Researcher: The target is a glycosyl transferase family 3 N-terminal domain-containing protein from Gammaproteobacteria: MQDEDIMTGEMLVETVENQLADGNPIQVKETLMRLMMTGTPREEAIEMIACALSVEVFDVVKNGGSFDLKRYAENLSALPDMPWEFED

The starting binder is a nanobody: QGQLVESGGGLVQPGGSLRLSCADAGSTYKTINMAWYRQAPGKERELVARIWSSGNATYADFVKGRFTISRDNAKSTLYLQMNSLKPEDTAMYYCARLAFADYGLTRYWGQGTRVTVSA

Folding the sequences together gives this model.
């Protein structure tokens, strides 16, 4: 009974790409552009963004929480730092 | 799945230098980043430095330019050059690798190498 607790890296990356295609939330596109302007290749920047997204996905799946756009945006602005890495 | 094996720790005087190494013994899932953490007795484990596959590195504030994280892709080895060491740098130092695994983001840890900075 752990199928609901599993999110593959491919699914996270695809979700980030969907956010970019939809333009929602705008902070994803803004973050991608900032990372690329400072020398991060696009594929790696997408992976960085997926790390921030994983916090929200884990919270929804494991804790019954809701997607928290403010937390997501704050974590996106911190990239390439990952201040949230102390979560279980 | 390979294992992470740290080496290079030891006893050093204040102001001294050490170079920590972390060998990745095999092919694994795609690595997103690698990092060094440390844990002093009675304290929580804390990030020292992180390096992304592009070479982009970030450092904890306490590093203040004294340490340099680097990676040799040909040898599959992560390094931490530690200069101007202080007694407060005394800790067990751990290598970590973050990867997209079949079950999402997974962090893999080494066994650690001890660093002691003492007069």
């Amino acid at each position: 009974m752990q199928d609901e607790d599993i999110m593959t890296g491919e699914m996270l990356v695809e979700t980030v790409e969907n956010q970019l295609a939809d333009g929602n939330p705008i902070q994803v596109k803004e973050t991608l552009m900032r990372l690329m302007m400072t020398g991060t290749p696009r594929e790696e920047a997408i992976e960085m963004i997926a790390c921030a997204l994983s916090v929200e996905v884990f919270d929804v799946v494991k804790n019954g929480g809701s997607f928290d756009l403010k937390r997501y945006a704050e974590n996106l602005s911190a990239l390439p730092d990952m201040p949230w890495e102390f979560e279980d | 799945q390979g294992q992470l094996v740290e080496s290079g720790g030891g006893l050093v005087q204040p102001g001294g230098s050490l170079r920590l190494s972390c060998a990745d013994a095999g092919s694994t899932y795609k690595t997103i980043n690698m990092a060094w953490y440390r844990q002093a007795p009675g304290k929580e484990r804390e990030l020292v430095a992180r390096i992304w596959s592009s070479g982009n590195a970030t450092y904890a504030d306490f590093v203040k330019g004294r340490f340099t994280i680097s990676r040799d892709n040909a040898k599959s080895t992560l390094y931490l050059q530690m200069n101007s060491l202080k007694p407060e740098d005394t800790a067990m130092y751990y290598c970590a690798r973050l990867a997209f695994a079949d079950y999402g983001l997974t962090r893999y840890w080494g066994q650690g190498t001890r660093v002691t900075v003492s007069a």

Where do they meet?

Modeller: All structures here are computed, and each edit's effect is inferred from a predicted interface score rather than measured. Numbering runs sequentially along each chain, without an antibody scheme.

In the binder's CDR2, Trp52 rests against target Met48, Cys51, Pro80 and Met82, while binder Ser53 and Ser54 hydrogen-bond to target Glu44. CDR3 covers the target loop around Met7 and adjoining helices. Binder Lys30 forms salt bridges with target Glu43 and Glu47, and binder Arg50 with target Glu85. Each variant is compared with the parent, the best design so far.

Researcher: What does p.Asp102Asn do in CDR3?

Modeller: The aspartate only grazes target Ile6 and Thr8. The edit is expected to reduce affinity. The variant has no reliable pose, and such sparse contacts don't explain the loss.

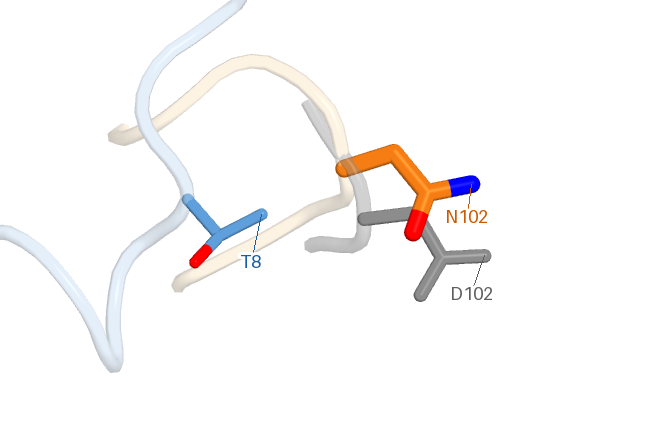
The p.Asp102Asn edit beside target Thr8, with the old side chain gray, the new one orange and target residues blue. In every panel, a dashed line is a polar contact in that particular model; some don't hold up in repeat predictions, and the text doesn't count them.

Researcher: And p.Gly104Leu, in the same loop?

Modeller: The glycine shares a backbone hydrogen bond with target Met7. Leucine is inferior by the score. The binder cannot be placed confidently, perhaps because a side chain obstructs that close approach.

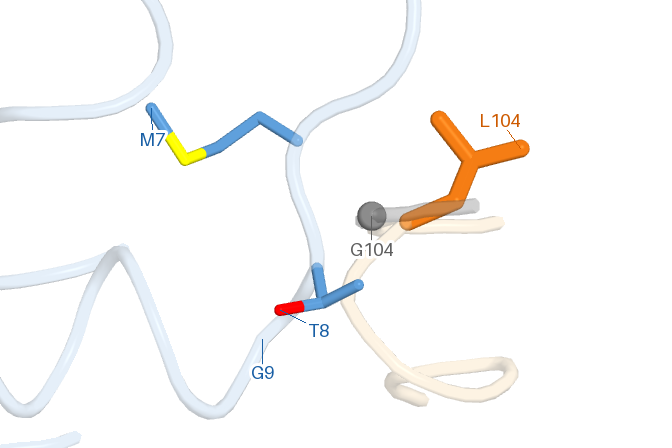
The p.Gly104Leu variant laid onto the parent's pose, with target Met7, Thr8 and Gly9.

Researcher: What about p.Asn56Ile in CDR2?

Modeller: The asparagine lightly brushes target Thr40, Met48 and Pro80. This variant is expected to enhance affinity greatly and becomes the parent. Isoleucine settles against target Thr40 and Pro80, and binder Ser53 gains a backbone hydrogen bond to target Glu44. A nonpolar side chain probably suits the threonine methyl and proline ring.

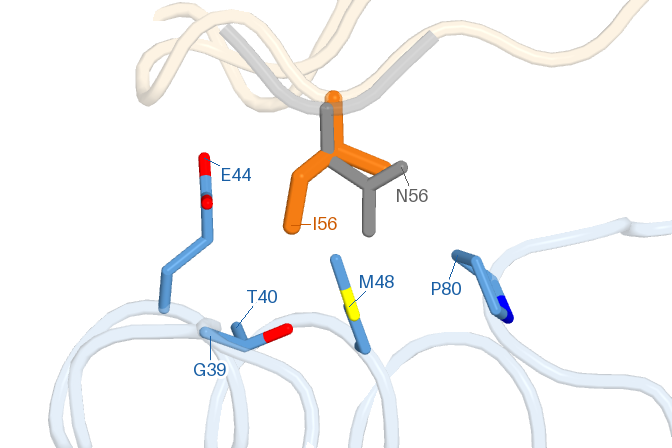
The p.Asn56Ile edit among target Thr40, Met48 and Pro80.

Researcher: And p.Ile56Phe?

Modeller: This replaces the isoleucine lying against target Thr40 and Pro80, and is far inferior by the score. No dependable pose emerges, suggesting that the aromatic ring is too bulky here.

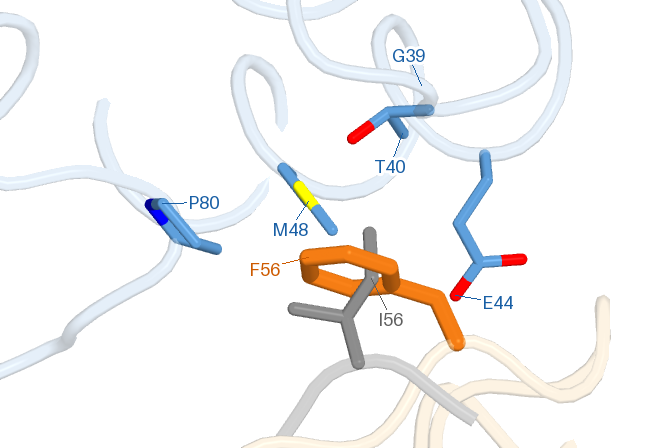
The p.Ile56Phe edit among target Thr40, Met48 and Pro80.

Researcher: How does p.Tyr103Phe fare in CDR3?

Modeller: In the parent, the tyrosine just reaches target Met7. Predicted affinity is about unchanged, so the parent stays. Phenylalanine leans on target Ile6, and the hydroxyl appears dispensable.

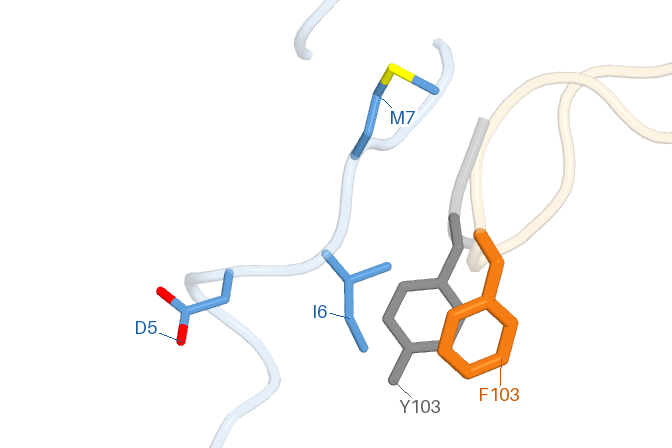
The p.Tyr103Phe edit beside target Asp5, Ile6 and Met7.

Researcher: What happens with p.Asp102Trp?

Modeller: The aspartate makes marginal contact with target Thr8. Tryptophan is expected to reduce affinity. It meets target Met1, while in the binder's framework Tyr37 gains a hydrogen bond to target Glu85 and Leu47 reaches target Phe86. These gains don't explain the decline, though both replacements here remove a negative charge, which may matter.

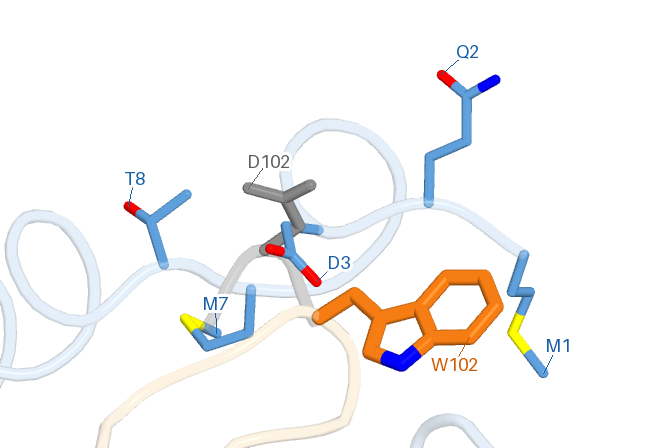
The p.Asp102Trp edit with target Met1, Met7 and Thr8.

Researcher: And p.Trp52Val in CDR2?

Modeller: The tryptophan contacts target Glu44, Met48, Cys51, Pro80 and Met82, and hydrogen-bonds to that proline's backbone. By the score, valine is far inferior. The pose becomes uncertain, probably because valine cannot span this largely nonpolar patch or supply the bond.

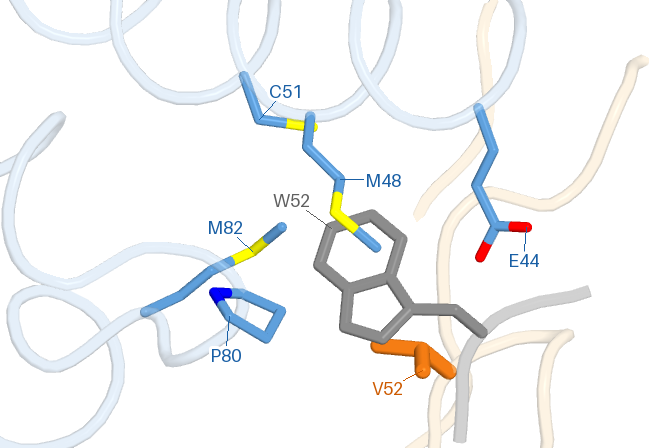
The p.Trp52Val edit among target Met48, Cys51, Pro80 and Met82.

Researcher: What does p.Ala101Thr do in CDR3?

Modeller: The alanine skims target Gly9. Threonine is superior by the score and is carried forward. Its backbone hydrogen-bonds to that of target Gly9, and binder Leu47 gains contact with target Phe86. The benefit may come from how the loop sits.

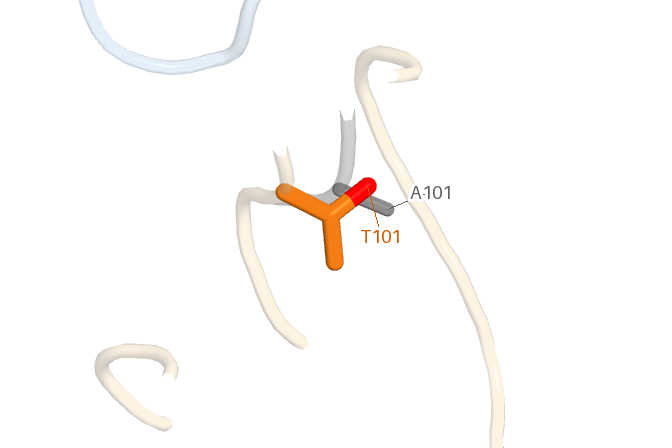
The p.Ala101Thr edit, with no target residue close enough to draw.

Researcher: What about p.Trp52Met?

Modeller: The tryptophan still covers its nonpolar patch and bonds to the backbone of target Pro80. Methionine is expected to reduce affinity sharply. There is no trustworthy pose, so hydrophobicity without the broad ring and its NH seems insufficient.

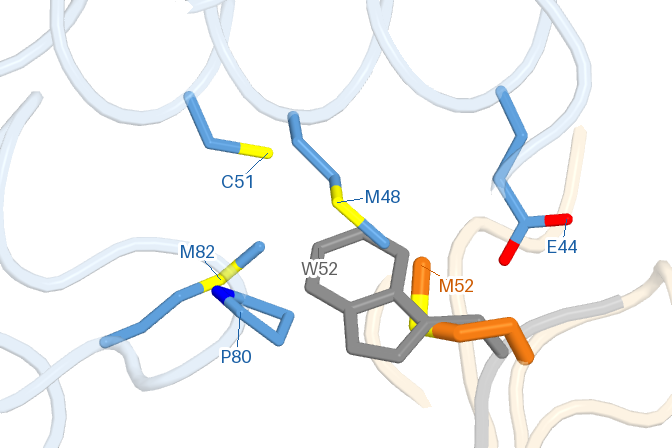
The p.Trp52Met edit among target Met48, Cys51, Pro80 and Met82.

Researcher: And p.Phe100Leu in CDR3?

Modeller: The phenylalanine lies against target Gly9, Leu12, Val13, Glu47 and Ala50. Leucine is expected to enhance affinity and joins the parent. It keeps target Gly9 and Glu47, while binder Ile32 shifts from target Cys51 to Glu47. A smaller side chain may seat more easily, but the contacts alone don't explain the gain.

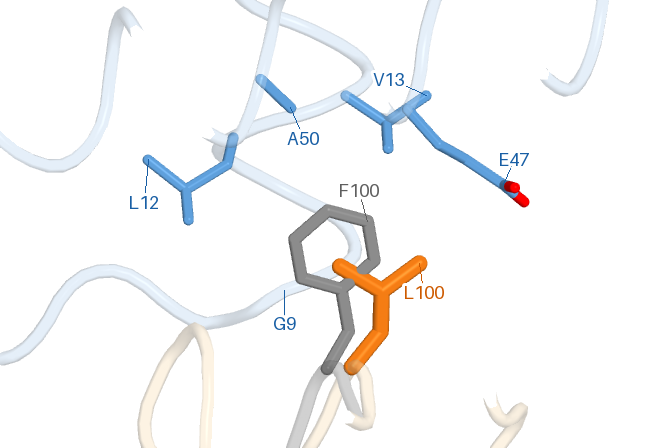
The p.Phe100Leu edit among target Gly9, Leu12, Val13, Glu47 and Ala50.

Researcher: How does p.Thr101Gly compare?

Modeller: The threonine bonds through its backbone to target Gly9. The variant is about level by the score, so threonine stays. Glycine keeps that bond, suggesting that the threonine side chain is unnecessary. Binder Leu100 trades target Glu47 for Val13, and binder Leu105 reaches target Ser54.

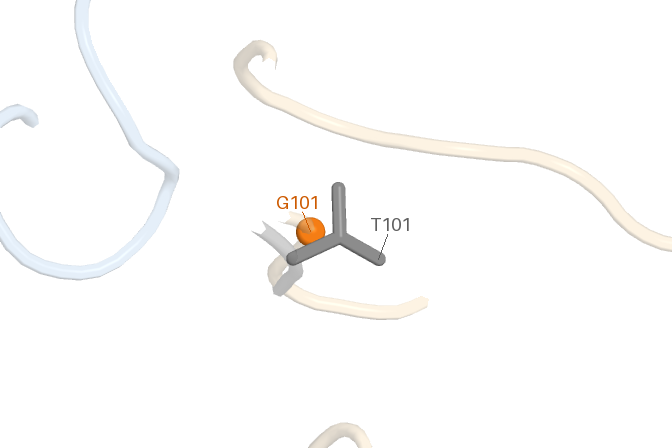
The p.Thr101Gly edit, with no target residue near enough to show.

Researcher: And p.Trp52Glu?

Modeller: The tryptophan spans the patch from target Glu44 to Met82. Glutamate is far inferior by the score. No reliable placement results, plausibly because the ring is lost and a negative charge faces nonpolar residues and target Glu44.

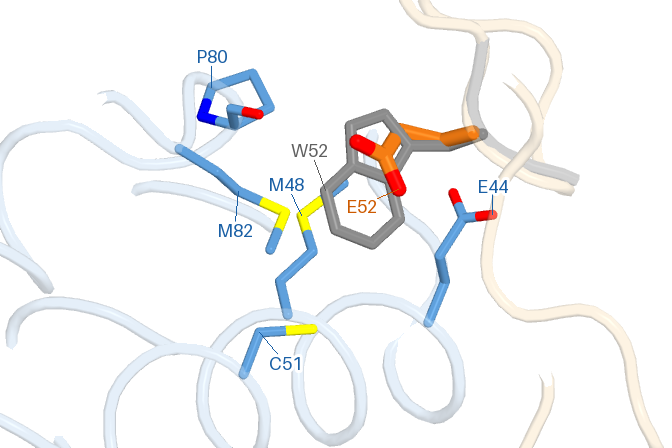
The p.Trp52Glu variant laid onto the parent's pose, with target Glu44, Met48, Pro80 and Met82.

Researcher: What happens with p.Gly104Ser?

Modeller: The glycine holds its backbone bond to target Met7. Serine is expected to reduce affinity greatly. It only brushes target Met7 and Gly9, without that bond, and binder Leu100 loses target Glu47. Even a small side chain seems to disturb the loop's fit.

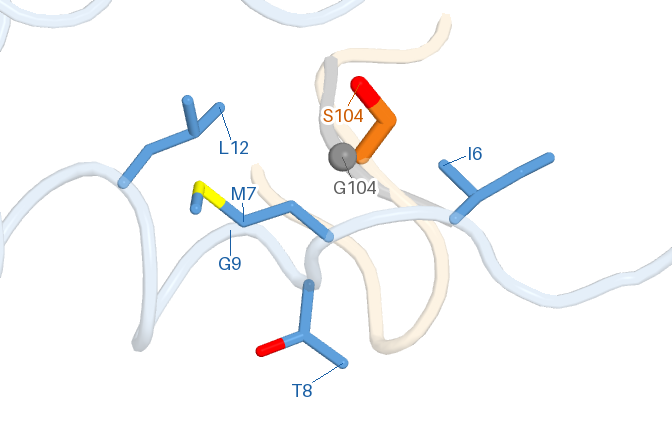
The p.Gly104Ser edit beside target Met7, Thr8 and Gly9.

Researcher: What about p.Ser54Ile in the binder's CDR2?

Modeller: This serine touches target Pro41 and has both backbone and side-chain hydrogen bonds to target Glu44. Isoleucine is far inferior by the score. It contacts target Thr40, Pro41 and Glu44 but makes neither bond, and binder Ile56 loses target Thr40. Packing apparently cannot replace the polar pairing.

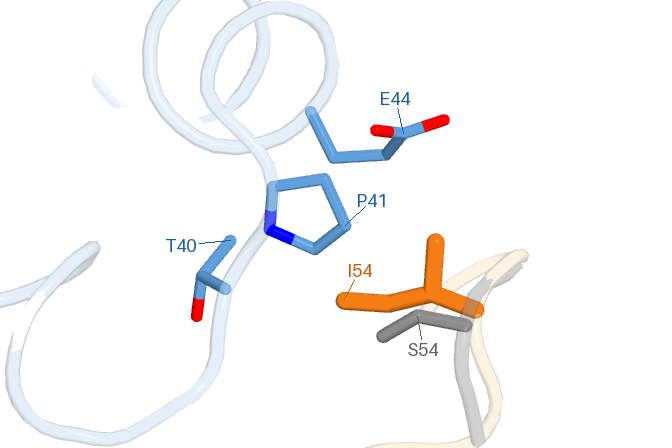
The p.Ser54Ile edit beside target Thr40, Pro41 and Glu44.

Researcher: And p.Ser54Asn?

Modeller: The same serine, bonded to target Glu44, gives way to an amide, which is expected to reduce affinity steeply. Asparagine rests on target Pro41 and Glu44 without hydrogen bonds, and binder Ser53 loses its backbone bond to that glutamate. The small hydroxyl's geometry probably matters more than polarity alone.

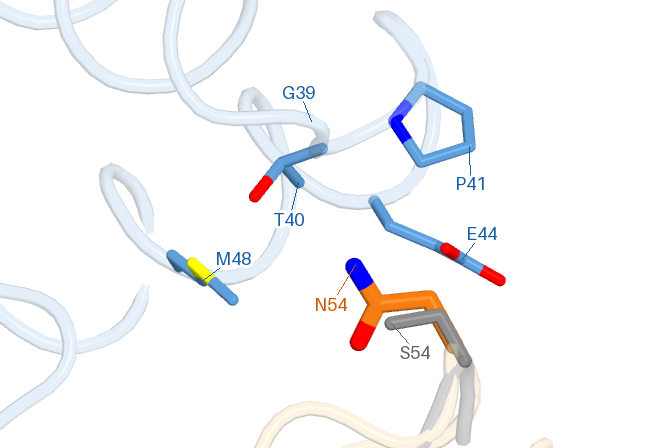
The p.Ser54Asn edit beside target Thr40, Pro41 and Glu44.

Researcher: What does p.Leu105Val do in CDR3?

Modeller: The leucine sits against target Cys51. Predicted affinity holds roughly steady, and the parent stays. Valine touches target Cys51 and Ser54, binder Ile32 moves from target Glu47 to Cys51, and binder Trp52 loses that cysteine. Either aliphatic residue seems to fit.

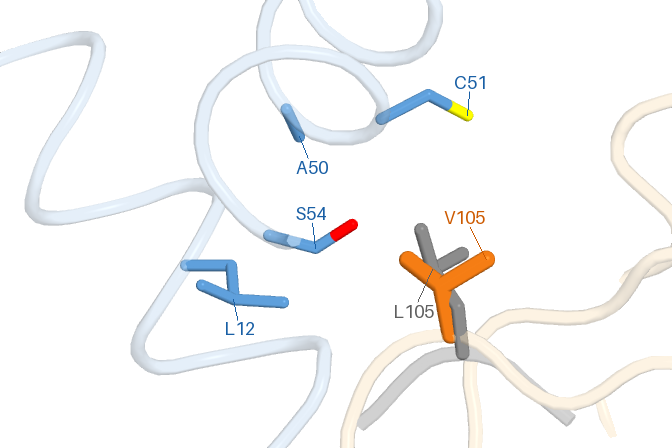
The p.Leu105Val edit among target Leu12, Ala50, Cys51 and Ser54.

Researcher: And p.Ser53Thr in CDR2?

Modeller: The serine has a backbone hydrogen bond to target Glu44. Threonine is comparable by the score and is not kept. It preserves that bond and adds one through its hydroxyl, apparently without net benefit.

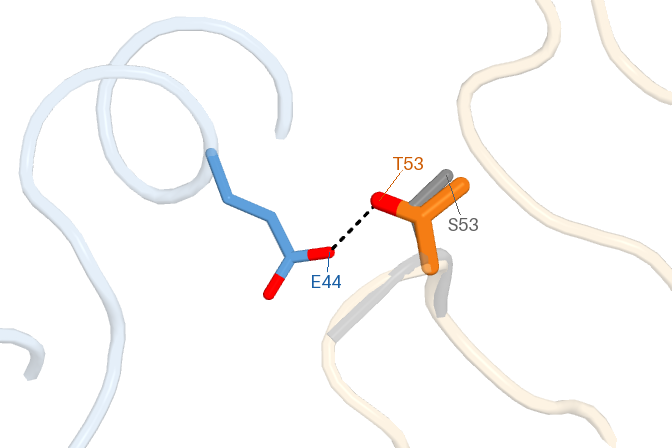
The p.Ser53Thr edit beside target Glu44.

Researcher: Which design is best overall?

Modeller: It carries p.Asn56Ile + p.Phe100Leu + p.Ala101Thr, is far superior to the start by the score, and has a confidently predicted interface: QGQLVESGGGLVQPGGSLRLSCADAGSTYKTINMAWYRQAPGKERELVARIWSSGIATYADFVKGRFTISRDNAKSTLYLQMNSLKPEDTAMYYCARLALTDYGLTRYWGQGTRVTVSA

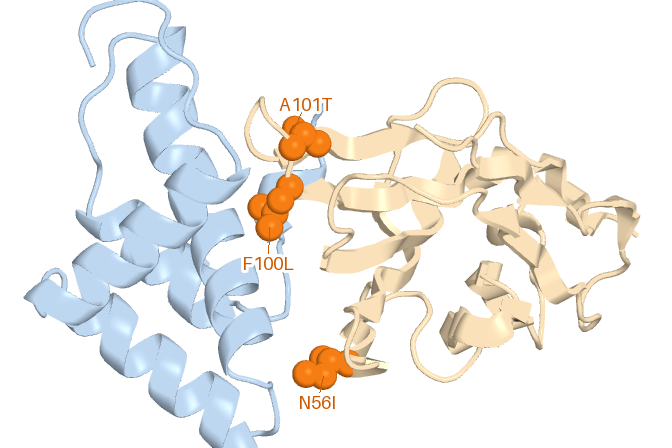
The final complex, with the target pale blue, the binder pale orange and side chains that differ from the start as orange spheres.

Researcher: What does this target want from a binder?

Modeller: In CDR2, the predictions favor tryptophan at 52 over the target's methionine-lined patch, serine at 54 for target Glu44, and a compact nonpolar isoleucine at 56. In CDR3, they favor leucine over phenylalanine at 100, a backbone bond from 101 to target Gly9, aspartate at 102, and glycine at 104 for target Met7.

Basic binder residues complement the acidic surroundings: Lys30 pairs with target Glu43 and Glu47, binder Arg50 and Arg107 with target Glu85, and binder Arg45 with target Asp88, though no variant tests them.

Conservative edits at binder positions 53, 103 and 105 appear tolerated. The predictions disfavor losing the ring at 52, enlarging 54, putting phenylalanine at 56, or adding a side chain at 104.